# Designing a minibinder against a DUF5678 domain-containing protein

The target is a DUF5678 domain-containing protein from the TACK group.

Target sequence: MVGIVYQAPQISKEEYQKYRGKHVAIYKNKIIAEGNNSVEALKKALEKHPELKPEQIELYYIQIVDELIL

Starting binder sequence: SLRRQMIHNILVKLVYYINTGGSVEEIVSILDKLYEVQTDKRGRKIIRKLKRIVRREPMSEETKEIIRNLLKRAFPEQKDFIDDLFSLQ

The predicted pose of the binder on its target:
């Protein structure tokens, strides 16, 4: 798959439905926490995984896509 | 945009360290990443000034306010987001 440019995660359809409209914290291409904003998502990720540093976590907003509902 | 998302990611982490007492080394490392994504020469100059401030000054409330204002000058399109970050802690 050629199209991942800025570390944008590939998420499953099930993950999209679960996390649509949420901010997520990602470590090694896995969603490890979520929040209503990126600060909350980061704080929850570090609370769950105190061995991680902020630098190791990527933060994304899962944008709602109405026209691409499959 | 993805570049905007990168800037937002770095800013969230920067403000997190500032508000939780991150070390000078941790904060400067994040500022280096911010410098890498900044393409504007004036913005890069401001980020170098931020690194000097972090190295030289204690992280007082006055210093945090100076950093907040300099970040808004370096990233004017992100100023509301920056203000939100400093208030959300």
């Amino acid at each position: 798959m050629v199209g991942i440019v800025y570390q944008a995660p590939q998420i499953s359809k099930e993950e999209y439905q679960k996390y649509r409209g949420k901010h997520v914290a990602i470590y090694k291409n896995k969603i490890i926490a979520e929040g209503n904003n990126s600060v909350e998502a980061l704080k929850k990720a570090l609370e769950k995984h105190p061995e991680l540093k902020p630098e190791q976590i990527e933060l994304y907003y899962i944008q709602i896509v109405d026209e691409l509902i499959l | 945009s993805l570049r905007r998302q990168m800037i937002h990611n770095i800013l969230v982490k920067l403000v997190y360290y500032i508000n939780t007492g991150g070390s000078v080394e941790e904060i400067v490392s994040i500022l280096d990443k911010l410098y890498e994504v900044q393409t504007d020469k004036r913005g890069r100059k401001i980020i170098r000034k931020l690194k000097r401030i972090v190295r030289r000054e204690p992280m007082s409330e006055e210093t945090k306010e100076i950093i907040r204002n300099l970040l808004k000058r370096a990233f004017p399109e992100q100023k509301d987001f920056i203000d939100d970050l400093f208030s959300l802690q």

Every structure and outcome here is a computational prediction, and nothing has been measured in an assay.

Trial 1. The binder carrying p.Lys13Leu and p.Ser87Glu is predicted to lose much of its binding strength against the starting design, the current lead. In the lead's first helix, Lys13 rests on target Pro54 and hydrogen bonds to the backbone of target Ile57, while binder Ser87 has no lasting contact. The variant cannot be placed reliably. Leucine's inability to form a side-chain hydrogen bond may contribute.

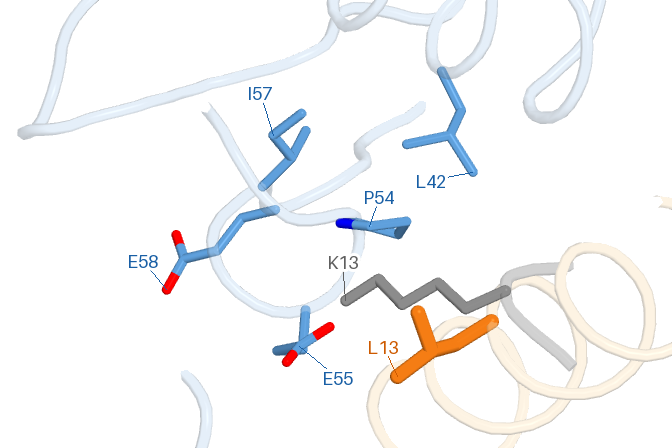
Binder mutation p.Lys13Leu, with the old side chain in gray, the new one in orange, and target residues including Pro54 and Ile57 in blue. The close-ups each come from a single predicted structure, whose polar contacts are dashed; a bond that most other predictions lack is treated as absent in the text.

Trial 2. Applied to the current lead, p.Asn9Gly and p.Lys13Asn strongly disfavor predicted binding. Binder Asn9 and Lys13 originally hydrogen bond to the target backbone at Leu59 and Ile57, respectively. Glycine has no side chain and asparagine lacks lysine's reach, which may be why no convincing complex emerges.

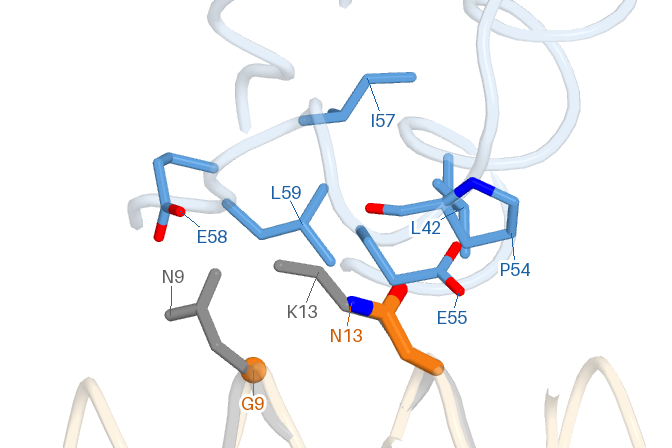
Binder mutations p.Asn9Gly and p.Lys13Asn, overlaid on the earlier design's pose near target Pro54, Ile57 and Leu59.

Trial 3. With p.Asn9Tyr and p.Val12Trp, binding is expected to fall sharply relative to the current lead. Binder Val12 fits against target Ser38, Val39 and Leu59, close to the backbone bond made by binder Asn9. The variant's placement is uncertain, plausibly because two bulky rings overcrowd a patch occupied by small side chains.

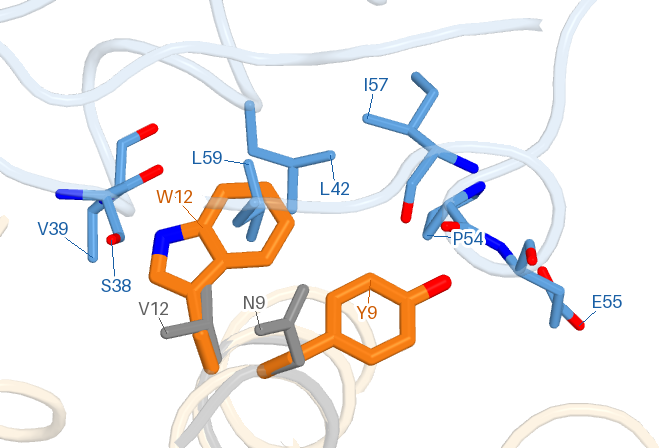
Binder mutations p.Asn9Tyr and p.Val12Trp, overlaid on the earlier design's pose near target Ser38, Val39 and Leu59.

Trial 4. The modelled interaction of the p.Leu2Met and p.Tyr17Lys variant is far weaker than the current lead's. In the lead, Leu2 touches target Tyr6, while binder Tyr17 lies against target Pro54 and Glu55 and hydrogen bonds to the latter. Lysine could in principle pair with that glutamate, but it offers no flat ring, and the variant finds no dependable binding position.

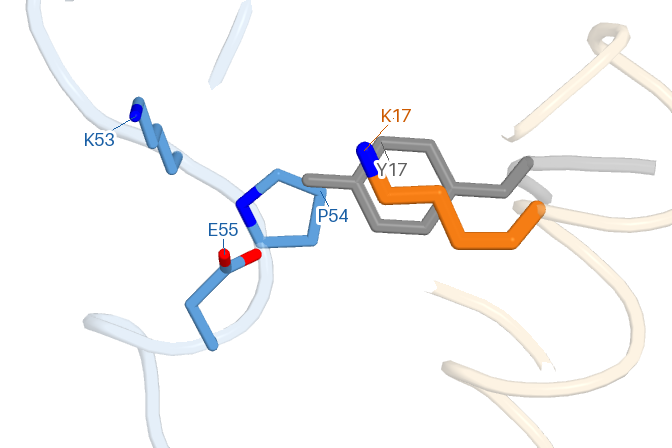
Binder mutation p.Tyr17Lys beside target Lys53, Pro54 and Glu55.

Trial 5. Introducing p.Leu2Met and p.Tyr17Phe heavily disfavors computed binding compared with the current lead. Again the complex is poorly defined. Phenylalanine keeps the ring but lacks the hydroxyl, suggesting that the hydrogen bond to target Glu55 matters. Both replacements of binder Tyr17 come with p.Leu2Met, however, so the methionine could also be responsible.

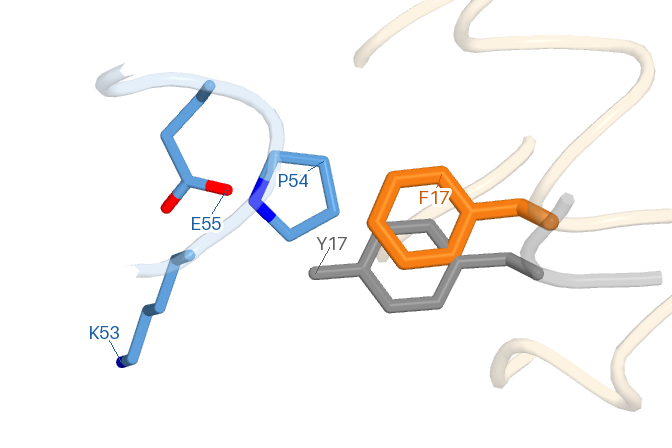
Binder mutation p.Tyr17Phe beside target Lys53, Pro54 and Glu55.

Trial 6. With p.Leu2Asn and p.Arg42Lys, binding is expected to stay about level with the current lead. Asparagine touches target Tyr6 as leucine does, so binder position 2 apparently need not be hydrophobic. Binder position 42, in the third helix, makes no persistent contact with either side chain. Neither mutation is kept.

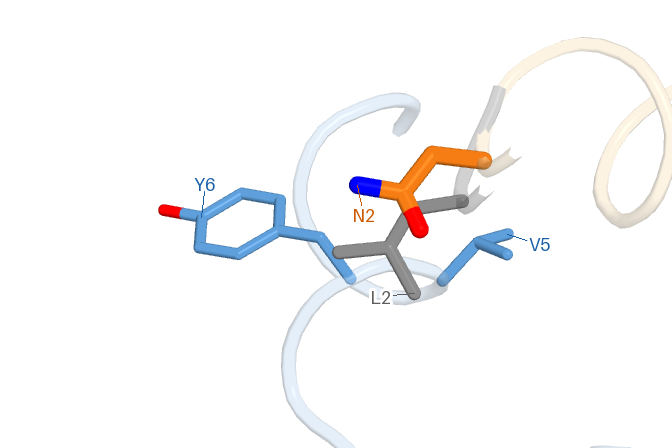
Binder mutation p.Leu2Asn near target Val5 and Tyr6.

Trial 7. The interaction made by the p.Leu2Arg and p.Leu85Val variant gains predicted strength over the current lead. Binder position 2 loses its contact with target Tyr6, but Val85, in the binder's fifth helix, settles against target Val39, which leucine only grazes. Binder Val12 also reaches target Leu42. The smaller residue at position 85 may let these hydrophobic surfaces fit more closely, though its effect is not isolated. Both mutations carry forward.

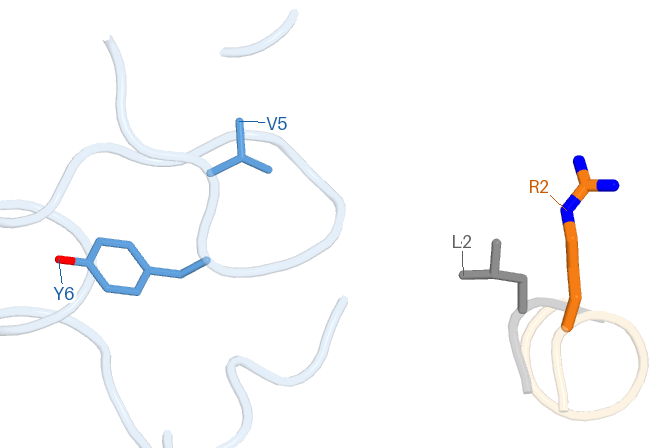
Binder mutation p.Leu2Arg near target Val5 and Tyr6.

Trial 8. Applied to the current lead, p.Glu26Ile and p.Lys33Glu strongly disfavor modelled binding. In the binder's second helix, Glu26 forms a salt bridge with target Lys53, and binder Lys33 brushes target Glu55. The variant has no trustworthy placement, perhaps because it removes one attraction and brings two negative charges together.

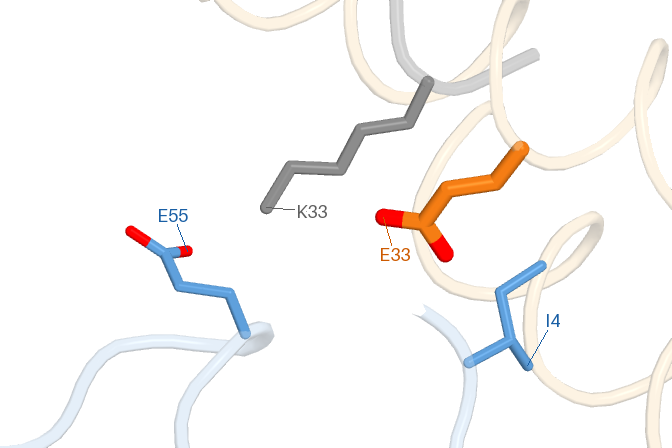
Binder mutation p.Lys33Glu near target Ile4 and Glu55.

Trial 9. Once p.Gln5Leu and p.Lys13Gly are made, binding is expected to drop far below the current lead's. Binder Leu5 sits against target Tyr60, which glutamine only skims. Binder Gly13, however, loses the bond to target Ile57 and scarcely reaches target Leu42 and Pro54, and binder Tyr17 stops packing against target Glu55. Glycine probably leaves a gap and may loosen the helix.

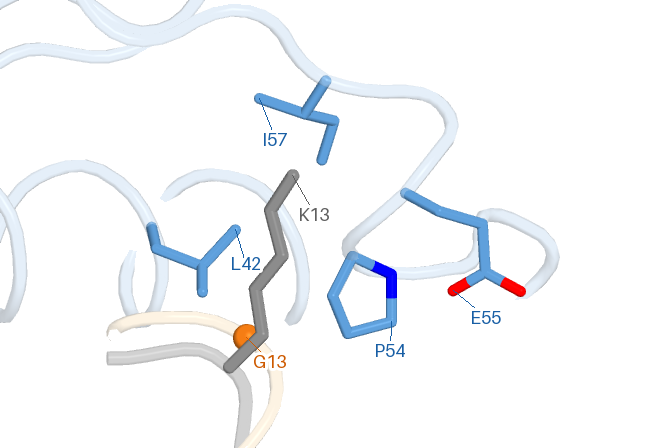
Binder mutation p.Lys13Gly among target Leu42, Pro54, Glu55 and Ile57.

Trial 10. The p.Tyr16Leu and p.Leu88Ile variant loses a great deal of predicted strength against the current lead. Binder Tyr16 spans target Leu42, Leu46 and Pro54, whereas leucine reaches target Leu42 and Lys43, apparently covering the hydrophobic patch less well. Binder position 88 stays on target Val39 but loses its backbone hydrogen bond to target Lys43, and binder Val12 parts from target Leu42.

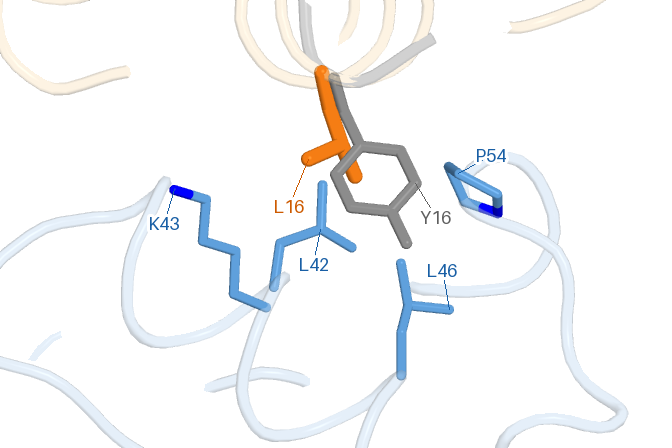
Binder mutation p.Tyr16Leu among target Leu42, Lys43, Leu46 and Pro54.

Trial 11. Added to the current lead, p.Ile30Gln and p.Leu88Asn favor predicted binding. Binder Gln30 hydrogen bonds to target Glu55, where isoleucine merely rests, and binder Asn88 touches target Asn37 as well as Val39, though without leucine's backbone bond to target Lys43. Elsewhere, binder Arg2 meets target Tyr6 and binder Gln5 bonds to the backbone of target Leu59. Polar side chains may better suit their polar neighbors here. Both mutations join the lead.

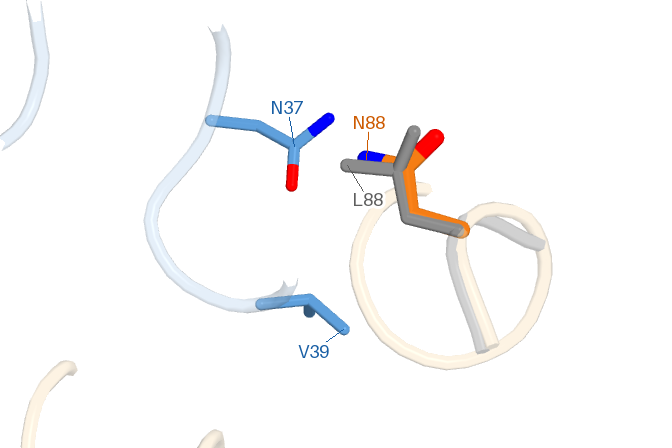
Binder mutation p.Leu88Asn near target Asn37 and Val39, with the old binder overlaid on the new pose.

Trial 12. With p.Arg2Ile and p.Asn88Leu, binding is expected to decrease relative to the current lead. Binder Ile2 retains only a glancing contact with target Tyr6, while binder Leu88 touches target Asn37 and Val39 just as asparagine does. Binder Gln89 gains contact with target Val39, but binder Tyr16 loses target Lys43. These mixed changes do not single out a cause.

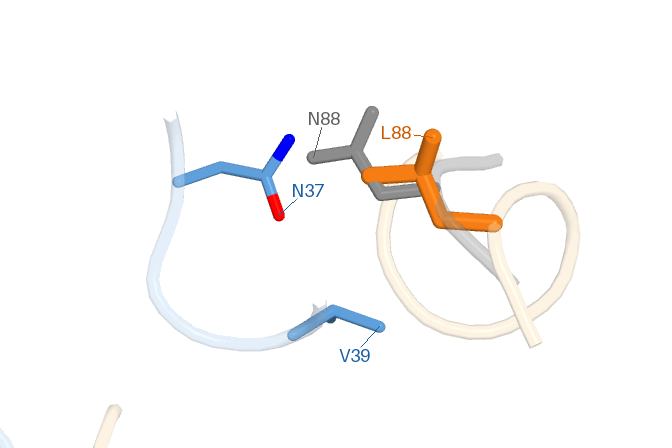
Binder mutation p.Asn88Leu near target Asn37 and Val39.

Trial 13. The computed interaction of the p.Lys13Asp and p.Tyr16Ile variant is much weaker than the current lead's. Both original side chains lean on target Pro54, and without them no clear binding arrangement appears. Aspartate is short and may be repelled by target Glu55, while isoleucine likely covers less of target Leu42 and Leu46 than a ring does.

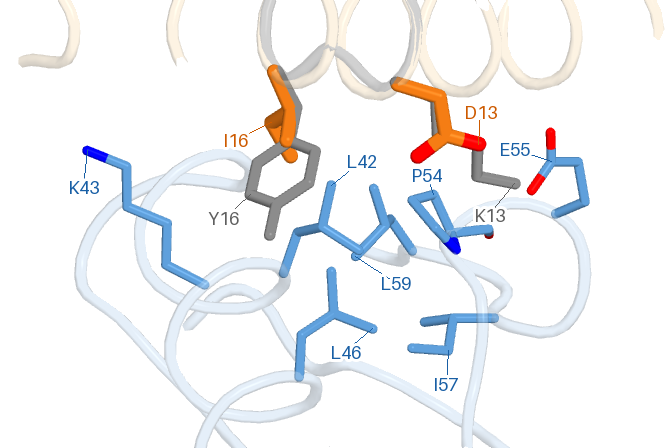
Binder mutations p.Lys13Asp and p.Tyr16Ile, overlaid on the earlier design's pose near target Leu42, Leu46, Pro54 and Glu55.

Trial 14. Applied to the current lead, p.Gln5Asn and p.Ile10Ala favor modelled binding. Binder Asn5 gives up glutamine's bond to the backbone of target Leu59 and only skims that residue and target Tyr60. Binder position 10 has no stable contact before or after, but the backbone of binder Gln89 gains a hydrogen bond to target Lys43. A subtle repositioning is possible, since the local contacts do not explain the gain. Both mutations are kept.

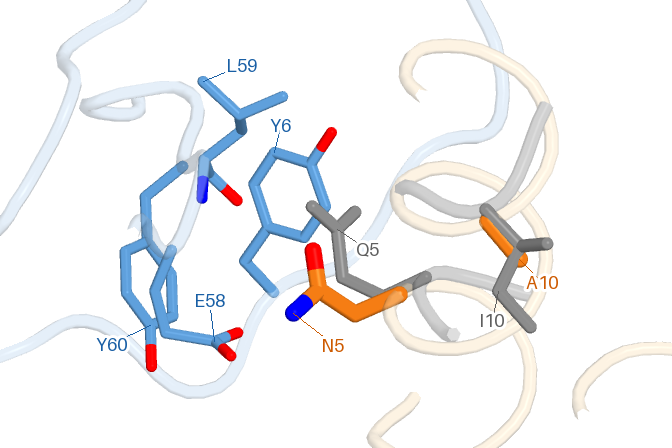
Binder mutations p.Gln5Asn and p.Ile10Ala with target Tyr6, Glu58, Leu59 and Tyr60.

Trial 15. After p.Ser1Ile and p.Gln89Arg, binding is expected to weaken relative to the current lead. The binder's first residue loses a faint contact with target Tyr6, and its last keeps the backbone bond to target Lys43. Arginine's positive charge may be unwelcome near that lysine, but the contacts reveal little.

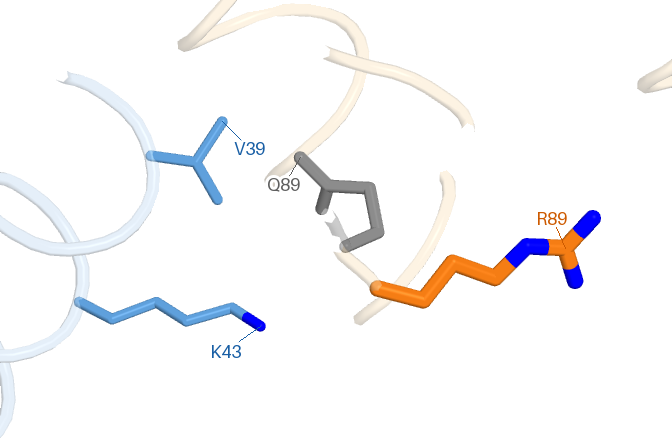
Binder mutation p.Gln89Arg near target Val39 and Lys43.

Trial 16. The p.Asn5Gln and p.Gln30Lys variant loses predicted strength against the current lead. Binder Gln5 regains its bond to the backbone of target Leu59 and lies against target Tyr60, while binder Lys30 trades a hydrogen bond with target Glu55 for a salt bridge. These contacts look attractive and do not account for the loss.

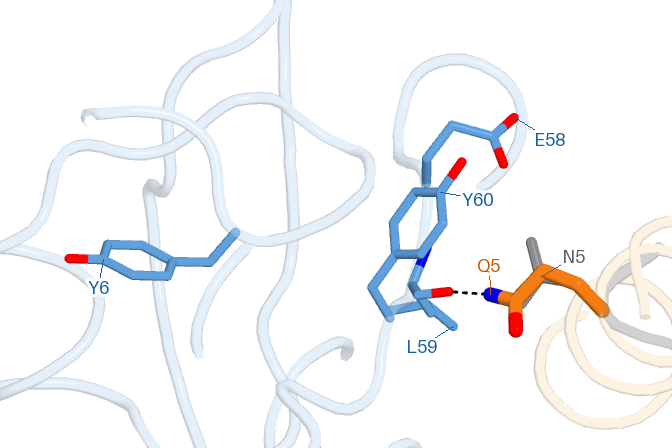
Binder mutation p.Asn5Gln with target Tyr6, Glu58, Leu59 and Tyr60.

Trial 17. In the current lead, p.His8Lys and p.Lys13Phe are predicted to be roughly neutral for binding. Binder position 8 has no sustained contact either way. Binder Phe13 gives up lysine's bonds to the backbone of target Pro54 and Ile57 but spreads across target Leu42, Pro54, Glu55 and Leu59, while binder Val12 loses target Ser38 and Leu42. The ring's broad packing may compensate in a way smaller replacements cannot. The lead is unchanged.

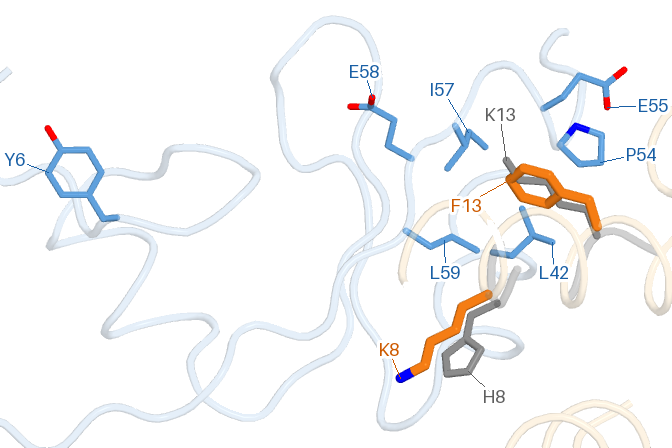
Binder mutations p.His8Lys and p.Lys13Phe with target residues including Leu42, Pro54, Glu55 and Leu59.

Trial 18. With p.Asn9Arg and p.Val12Ile, binding is expected to decline steeply from the current lead. Binder Arg9 keeps the bond to the backbone of target Leu59 but no longer nestles against that residue. Binder Ile12 lacks valine's contact with target Leu42, and binder Gln89 loses its bond to target Lys43. As in trial 3, enlarging both side chains seems to spoil a close fit.

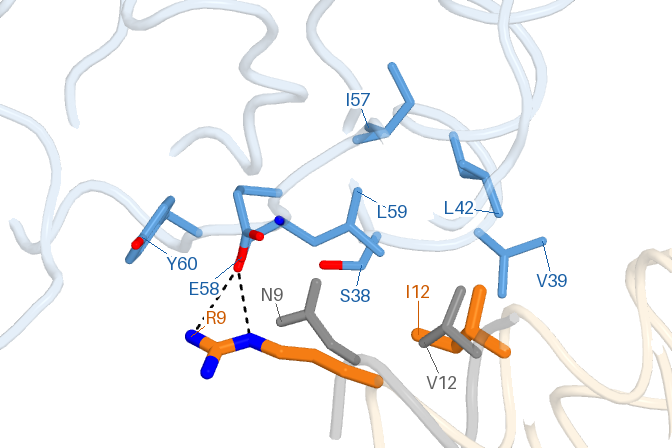
Binder mutations p.Asn9Arg and p.Val12Ile near target Ser38, Val39, Leu42 and Leu59.

Trial 19. The modelled interaction of the p.His8Phe and p.Tyr16Phe variant loses strength against the current lead. Binder Phe8 adds contacts with target Ser38 and Leu59. Binder Phe16 holds target Leu42, Leu46 and Pro54 but loses target Lys43, as does binder Gln89. Tyrosine's hydroxyl may help engage that lysine, or the new ring at position 8 may shift the binder.

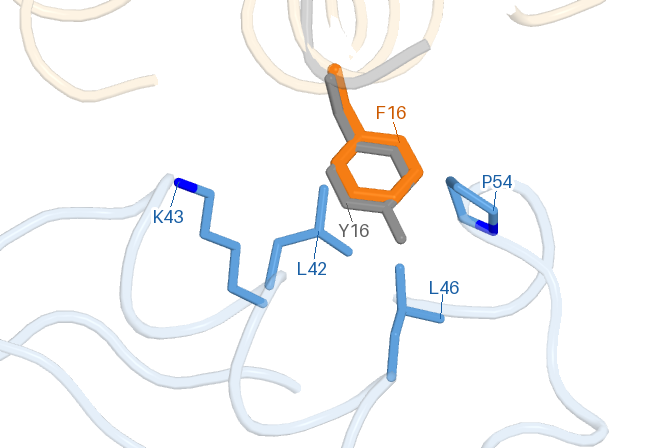
Binder mutation p.Tyr16Phe among target Leu42, Lys43, Leu46 and Pro54.

The best design overall comes from trial 14 and is predicted to bind far better than the start. It carries p.Leu2Arg, p.Gln5Asn, p.Ile10Ala, p.Ile30Gln, p.Leu85Val and p.Leu88Asn.

Final binder sequence: SRRRNMIHNALVKLVYYINTGGSVEEIVSQLDKLYEVQTDKRGRKIIRKLKRIVRREPMSEETKEIIRNLLKRAFPEQKDFIDDVFSNQ

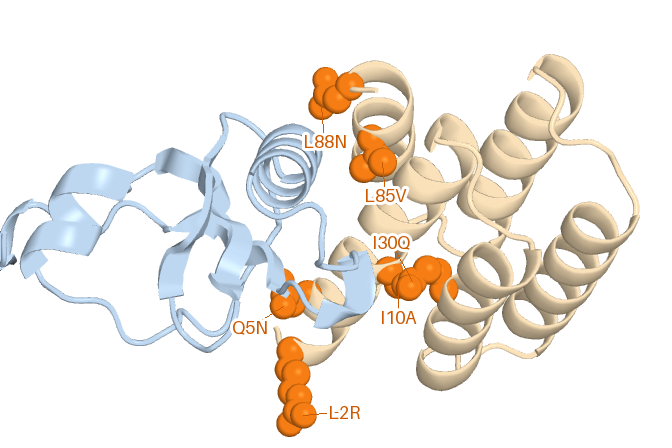
The final complex, with the target in pale blue, the binder in pale orange, and side chains that differ from the start as orange spheres.

What does this target want from a binder? Because the mutations come in pairs, preferences at single positions are inferences. The predictions favor keeping the central contacts of the binder's first helix: a compact Asn9 bonding to the backbone of target Leu59, a small hydrophobic Val12 against target Val39 and Leu42, Tyr16 across target Leu42, Lys43, Leu46 and Pro54, and Tyr17 bonding to target Glu55. Binder position 13 suits lysine, which reaches the target backbone, and appears to tolerate a broadly packing phenylalanine.

Around that center, the predictions favor an acidic binder Glu26 opposite target Lys53, a neutral polar binder Gln30 at target Glu55, and compact binder Val85 and Asn88 by target Val39, with the backbone of binder Gln89 bonding to target Lys43. They argue against enlarging binder positions 9 and 12 together, shortening residue 13, replacing Tyr16 or Tyr17, or disrupting the second helix's charge match with the target. The predicted gains all come from changes around the central contacts that leave those residues in place.